# A helical minibinder against Brucella acyl carrier protein

The binder covers a mostly helical face of Brucella acyl carrier protein, where a strip of hydrophobic side chains is bordered by aspartates and glutamates. It is a 79-residue minibinder and meets this surface with its second and third helices. All structures and outcomes here are computed, so every statement about binding is a prediction drawn from a modelled interface, not a measurement.

Target sequence: MATVFERIRNVLVELLGVETSAVTPESTFVGDLGCDSLDLVELVIVIEDEFNVEICDDEAELIVTVSDAVREVERLVGEVA

Starting binder sequence: SEEEEIYEEVKEAIRGVNPEDFVDKSISEIKEIMRPIFDEAFDELEEEFSAEEVEEFRAEIAFRLFWEYQRRLREYRRQ

A model of the two together, with the target as the first chain:
């Protein structure tokens, strides 16, 4: 079973062409993974589709690192059932 | 404020790209259409403001406006 982190990492590799090893929880999308603002919006949309969730405007603005994205997705899908 | 002025001018620059005209396009395709429009708008604003001032707000403004655009597209597609 792939974790939320692993699924997001796969999305990043496919969308941005980054190495799997470059993606850590601490990686920033802009500084470390080479995203501009438009790339980040696209990425959030792709993540929403991957997990079938809707990330609200306020939360989307707070996503800076990979761990930020993982945390928001985990919150929305209710990882602890 | 300078941030608000820059925001409104960039928003006006992208106004011609309506979501209903692009319902058949992926967000990736729309991104590549809009990127040069954003870039041109910010470049022109550097003449009115300084490059340093524009660069200070560029990332936040581009994110906000493109995010708002994709929300409008999503709402239109749900009709």
């Amino acid at each position: 079973m792939a974790t939320v982190f692993e699924r997001i990492r796969n999305v990043l590799v496919e969308l941005l062409g980054v190495e799997t090893s470059a993606v850590t929880p601490e990686s920033t999308f802009v500084g470390d993974l080479g995203c501009d603002s438009l790339d980040l919006v696209e990425l959030v949309i792709v993540i929403e589709d991957e997990f079938n969730v809707e990330i609200c405007d306020d939360e989307a603005e707070l996503i800076v690192t990979v761990s930020d994205a993982v945390r928001e997705v985990e919150r929305l899908v209710g990882e602890v059932a | 404020s300078e941030e608000e002025e820059i925001y409104e001018e960039v928003k006006e620059a992208i106004r011609g790209v309506n979501p209903e005209d692009f319902v058949d396009k992926s967000i990736s395709e729309i991104k590549e259409i809009m990127r040069p429009i954003f870039d041109e708008a910010f470049d022109e604003l550097e003449e009115e403001f300084s490059a340093e001032e524009v660069e200070e707000f560029r990332a936040e403004i581009a994110f906000r406006l493109f995010w708002e655009y994709q929300r409008r597209l999503r709402e239109y597609r749900r009709q």

The target's hydrophobic strip comprises L38, L40, V41, V44, I45 and A60. D36, D39 and E42 flank it on one side, and E48, E54, D57 and E61 lie around the rest. Each variant is made from, and compared with, the best design so far, called the template.

## Helix 2 and the acidic rim

K31E changes a binder lysine that packs on the target's L38 and E42 and forms salt bridges with D39 and E42. The modelled interface deteriorates sharply. E31 still reaches L38, but its negative charge now sits close to D36, D39 and E42. Turning attraction into repulsion is the likely cost, and the template stays as it is.

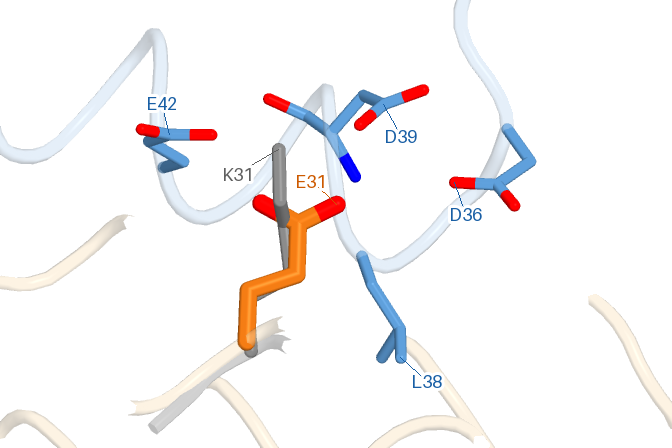
K31E beside target D36, L38, D39 and E42, with the old side chain in gray, the new one in orange and the target's residues in blue. In every panel, a dashed line is a polar contact in that particular model; the text counts only contacts that most of the models share.

K31E+R35H pairs that edit with a change to the neighbouring binder arginine, which makes salt bridges with the target's D36 and D39 and packs on L38. This variant is expected to reduce affinity greatly and is dropped. H35 keeps the L38 contact and hydrogen-bonds to D36, but a mostly neutral histidine is a poor substitute in a salt bridge. E31 gains packing and a backbone hydrogen bond at D39, yet still faces the acidic cluster, which probably outweighs those gains.

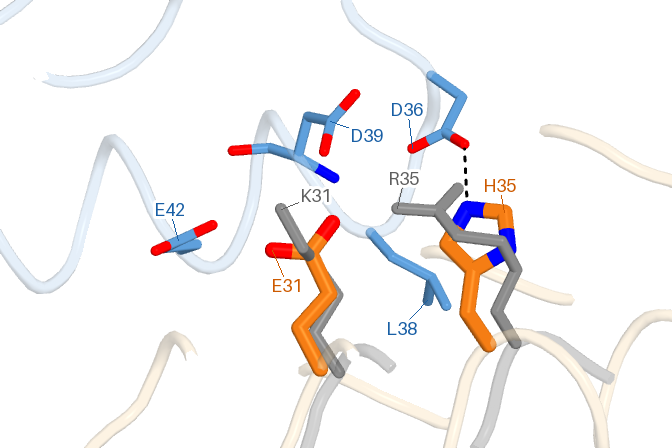
K31E+R35H with target D36, L38, D39 and E42.

## The periphery of helix 3

E68K+Y76L alters two binder residues that have no steady contact with the target. The modelled interface improves, and this variant becomes the template. Neither new side chain makes a steady contact either, and binder R71 loses its salt bridge with target E54, so the contacts do not explain the gain. A less negative binder may suit this acidic target, but the two edits are not tested separately.

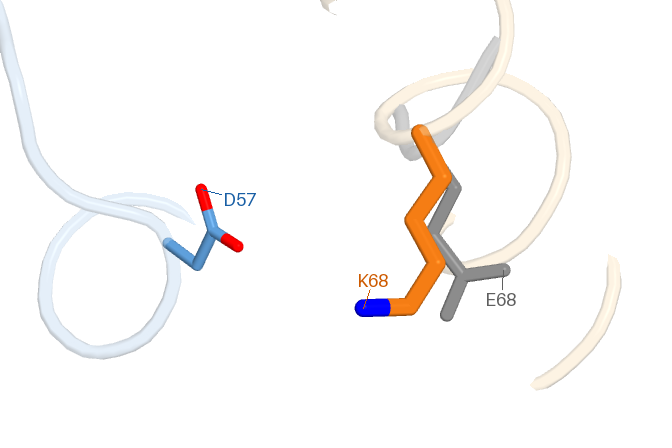
The E68K edit, with target D57.

## Around the hydrophobic strip

F38G removes a helix 2 phenylalanine that packs on the target's L38. It is predicted to impair binding severely, and the template is kept. No reliable bound arrangement emerges, so there are no new contacts to read. Glycine presumably uncovers L38 and may also loosen the binder's own helix.

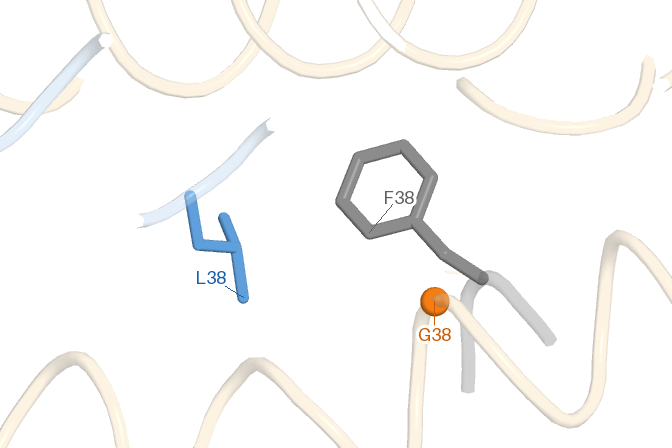
F38G with target L38.

F63M+R71F changes two helix 3 residues. F63 packs on the target's L40, V41, A60 and E61, while R71 forms a salt bridge with E48 and a hydrogen bond to the backbone of I55. The modelled interface deteriorates badly, and the pair is discarded. M63 only grazes S37, L40 and V41, and F71 has no steady partner. Binder W67 also loses its hydrogen bond to D57, although binder S28 gains one to E42. Lost packing and lost polar contacts could each contribute.

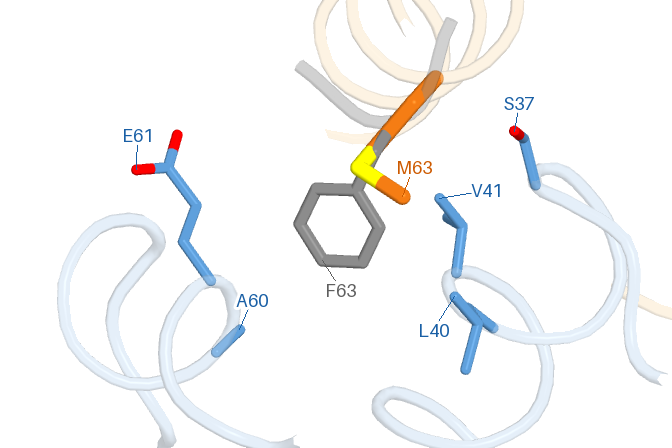
The F63M edit, with target S37, L40, V41, A60 and E61.

W67V replaces the binder tryptophan that lies across the target's V41, V44, D57 and A60 and donates a hydrogen bond to D57. The edit is expected to reduce affinity and is not kept. Valine reaches only V41 and D57. Elsewhere, binder Q70 gains packing on V41 and R74 a salt bridge with D49, while binder E60 comes close to the like charge of target E61. The small side chain probably leaves too much of the strip uncovered, and it cannot supply the hydrogen bond.

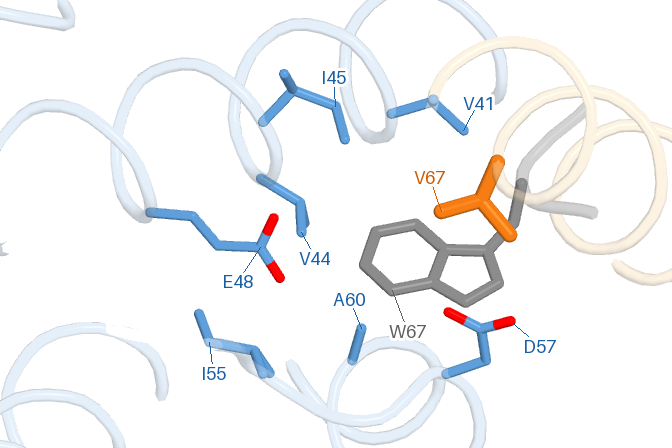
W67V with target V41, V44, I45, E48, I55, D57 and A60.

R35W+F66W puts tryptophan in place of binder R35, the partner of the target's D36, D39 and L38, and of binder F66, which packs on L38 and V41. A large loss of affinity is predicted, so the template stands. The model finds no dependable placement for the binder. Removing a positive charge and crowding the space around L38 are both plausible causes, and this variant cannot separate them.

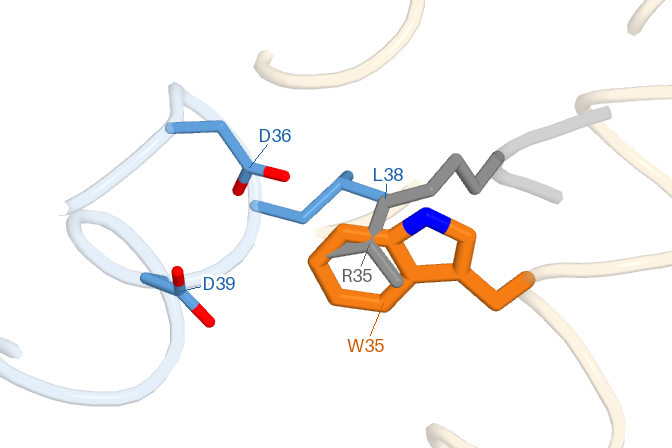
The R35W edit, with target D36, L38 and D39.

K31A+W67F edits the binder lysine that pairs with the target's D39 and E42, along with the tryptophan over V41, V44, D57 and A60. The modelled interface deteriorates, and neither edit is carried forward. A31 merely brushes L38. F67 preserves the tryptophan's packing partners but has no donor for D57. New contacts appear from binder S28 to E42, R64 to E61 and Q70 to V41, while R74 lets go of E54. The lost polar interactions probably matter, since aromatic coverage survives at position 67.

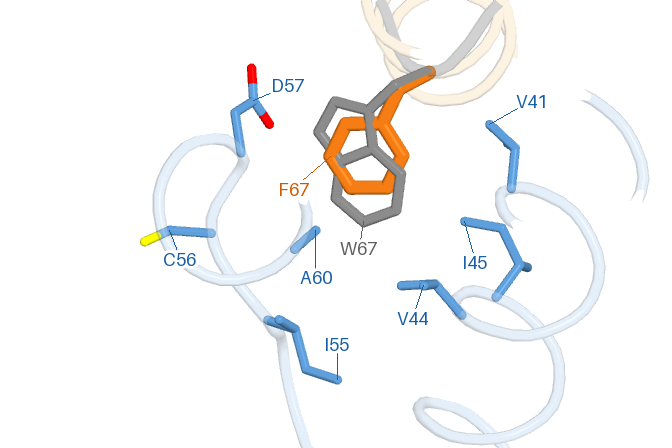
The W67F edit, with target V41, V44, I45, I55, C56, D57 and A60.

F63R places a positive charge where the binder's ring packs on the target's L40, V41, A60 and E61. This is predicted to impair binding strongly, and the template keeps F63. The arginine forms salt bridges with D57 and E61 and packs on E61, but abandons L40, V41 and A60. Even on an acidic target, added charge pairs apparently cannot repay the loss of this hydrophobic packing.

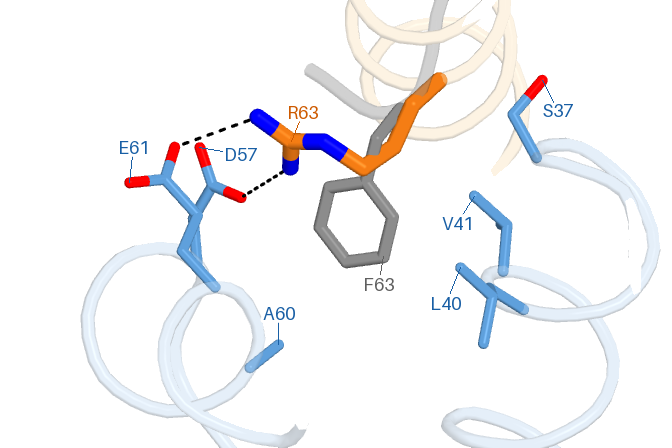
F63R with target S37, L40, V41, D57, A60 and E61.

Q70I swaps a binder glutamine that rests on the target's I45 for a branched hydrophobic residue. Predicted binding is essentially unchanged, and the template retains Q70. I70 packs on both V41 and I45. Binder K31 gains packing on D39 and R74 on I45, while the salt bridge to E54 passes from R74 to R71. The position seems to tolerate either side chain, with no clear reward for the extra packing.

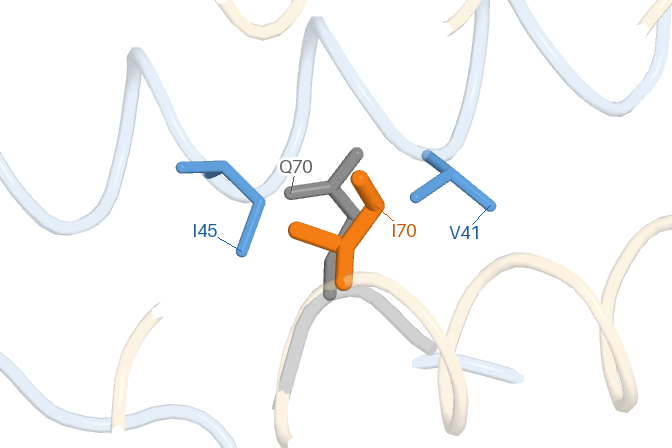
Q70I with target V41 and I45.

## Helix 3 beside target S37

A62L enlarges a binder alanine that only lightly touches the target's S37 and L38. The modelled interface deteriorates, so the edit is set aside. L62 packs on S37, but that is a small polar residue with little to offer a leucine. The extra bulk may hinder the close approach of the helix, though the contacts do not establish this.

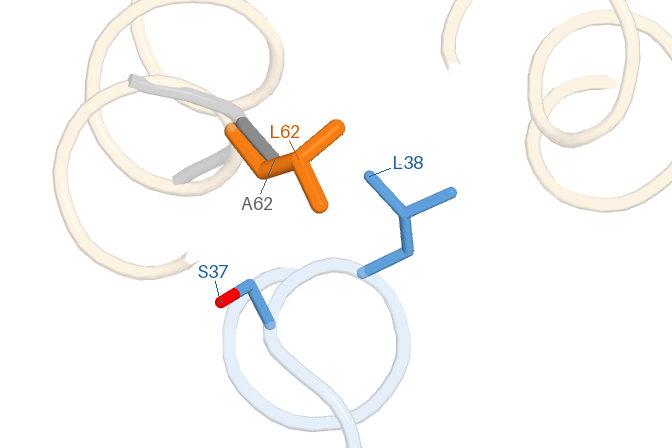
A62L with target S37 and L38.

A59L makes the same substitution a turn earlier, where the binder's backbone hydrogen-bonds to the target's S37. It is expected to reduce affinity, and A59 stays. The hydrogen bond survives and L59 adds packing on target V30, so the contacts give no evident reason for the loss. As at position 62, there may be little room for a larger residue.

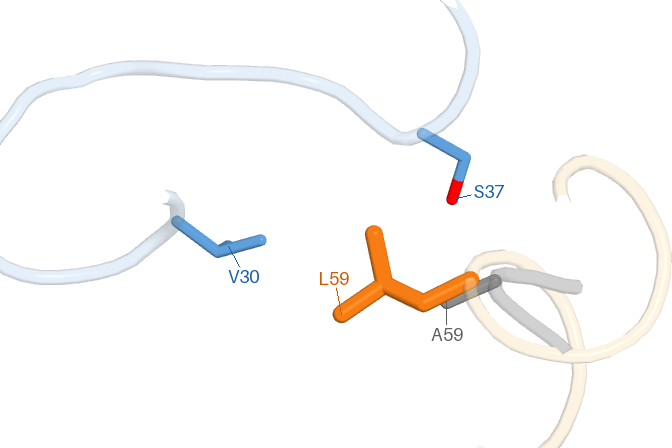
A59L with target V30 and S37.

## Across the face from L38 to E48

F63L+F66E replaces the binder ring over the target's L40, V41, A60 and E61 and the ring over L38 and V41. Predicted affinity falls steeply, and the template is unchanged. The model cannot settle on a bound position with confidence. Leucine offers less surface than phenylalanine, and glutamate would put a negative charge against hydrophobic residues on an acidic protein. Either could be responsible.

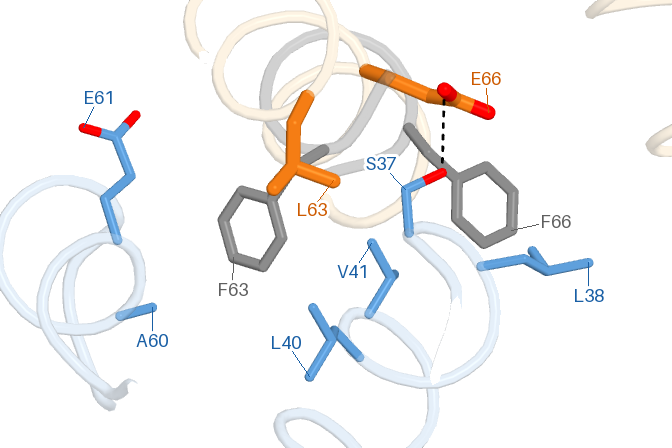
F63L+F66E with target S37, L38, L40, V41, A60 and E61.

K31A+R74I changes basic residues on opposite sides of the binder's footprint. K31 pairs with the target's D39 and E42, and R74 with E48 and E54 in the template. The modelled interface deteriorates greatly, and the variant is dropped. A31 packs on L38 and I74 on I45, but their salt bridges are gone. Binder R35 also slips off L38, Q70 gains V41, and E60 approaches the like-charged target E61. Hydrophobic contact seems a poor exchange for charge pairing at the rim, although the share of each edit is unknown.

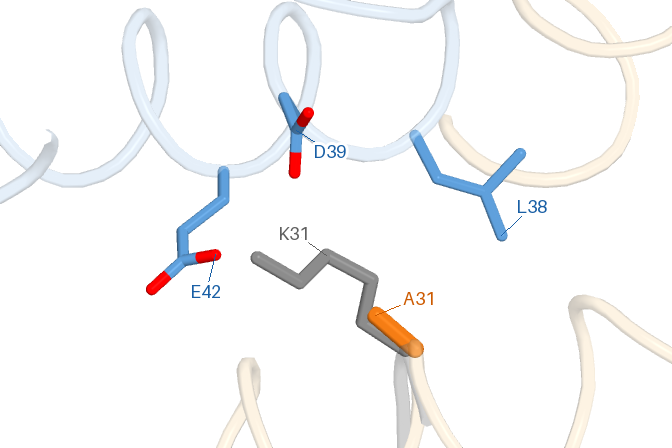
The K31A edit, with target L38, D39 and E42.

I27V shortens a helix 2 side chain that packs on the target's E42 and I45. The edit is expected to enhance affinity, and it joins E68K and Y76L in the template. V27 touches the same residues, so the contacts leave the gain unexplained. Perhaps the smaller branched side chain lets the helix settle more comfortably.

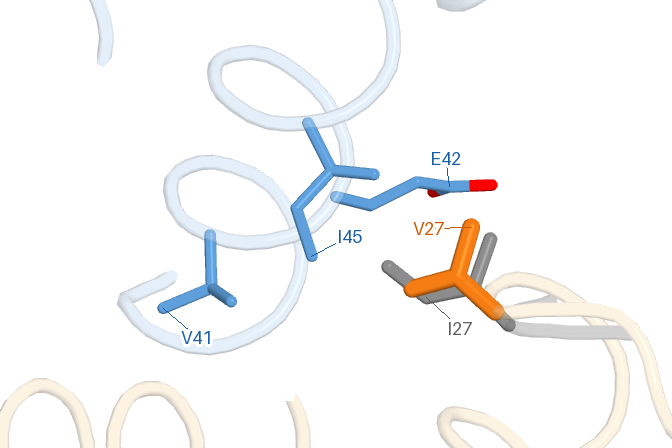
I27V with target V41, E42 and I45.

R64Q+F66G edits a binder arginine that forms a salt bridge with the target's E61 and the phenylalanine that covers L38 and V41. The pair is predicted to impair binding and is not adopted. Q64 packs on E61 without the charge pairing, and G66 scarcely reaches L38 and V41. Binder W67 gains packing on I45 and Q70 on V41, while R35 loses L38. These shifts probably fail to make up for the missing ring and salt bridge.

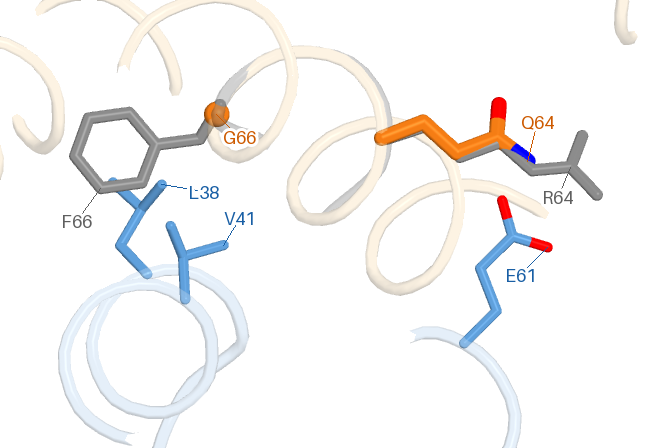
R64Q+F66G with target L38, V41 and E61.

F38H+R74Q changes the binder ring on the target's L38 and the arginine paired with E48. The modelled interface deteriorates, leaving the template in place. H38 makes only faint contact with L38, as does Q74 with I45 and E48. Both the more polar ring and the lost charge are plausible costs, consistent with the earlier variants at these positions.

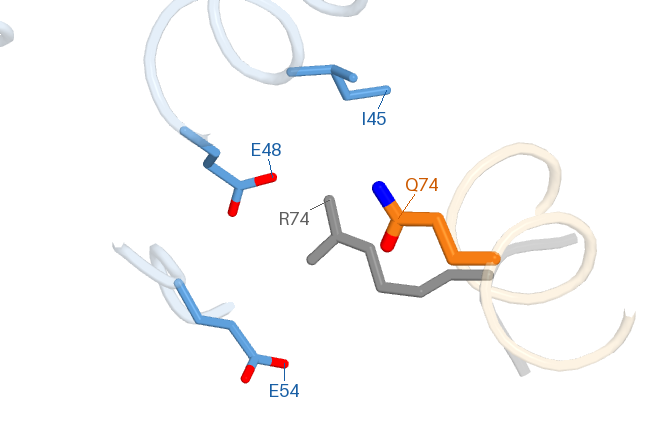
The R74Q edit, with target I45, E48 and E54.

A62E+F66G alters the binder alanine at the edge of the target's S37 and L38 and the phenylalanine over L38 and V41. It is expected to reduce affinity substantially and is not kept. E62 and G66 make only glancing contacts with those residues, though binder W67 gains I45, Q70 gains V41 and R71 forms a salt bridge with D57. The drop exceeds that of R64Q+F66G, which suggests that a larger, acidic residue at position 62 adds to the cost of losing the ring.

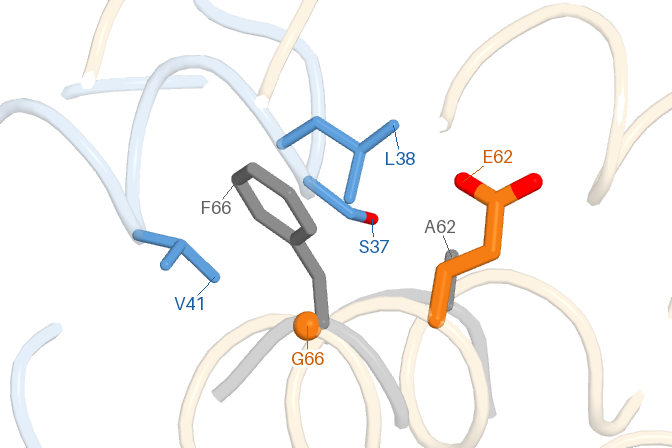
A62E+F66G with target S37, L38 and V41.

## What this surface asks of a binder

The best design is I27V+E68K+Y76L. Its interface is modelled with confidence, and it is predicted to bind far better than the starting design.

Final binder sequence: SEEEEIYEEVKEAIRGVNPEDFVDKSVSEIKEIMRPIFDEAFDELEEEFSAEEVEEFRAEIAFRLFWKYQRRLRELRRQ

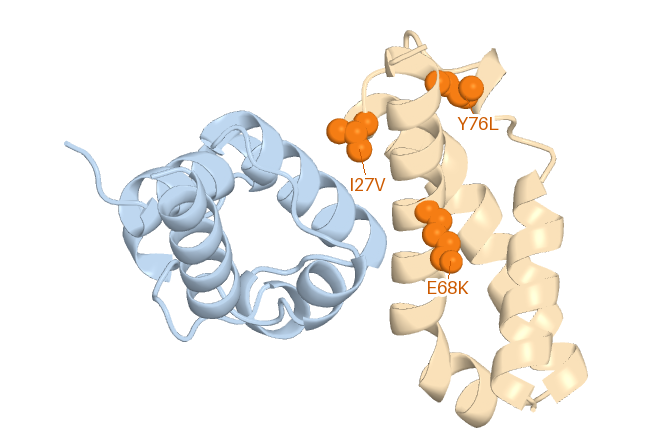
The final complex, with the target in pale blue, the binder in pale orange and the side chains that differ from the start as orange spheres.

The predictions favor an aromatic centre over the target's hydrophobic strip. Binder F38 and F66 cover L38, F63 covers L40, V41 and A60, and W67 spans V41, V44 and A60 while hydrogen-bonding to D57. Single edits support the rings at 38, 63 and 67, whereas the evidence for F66 comes from paired edits.

Around that centre, they favor long, positively charged side chains: binder K31 and R35 against the target's D36, D39 and E42, R64 against E61, R71 and R74 against E48, and R78 against E54. Only K31 is tested alone, and R78 is never edited. Alanine is preferred at binder positions 59 and 62 beside target S37, valine is preferred to isoleucine at 27, and position 70 accepts glutamine or isoleucine. K68 and L76 are favored as a pair, without steady target contact.

The modelled results argue against acidic side chains facing the rim, against shrinking the central rings or replacing them with charged residues, and against adding bulk near target S37. An extra contact does not by itself raise predicted affinity on this surface.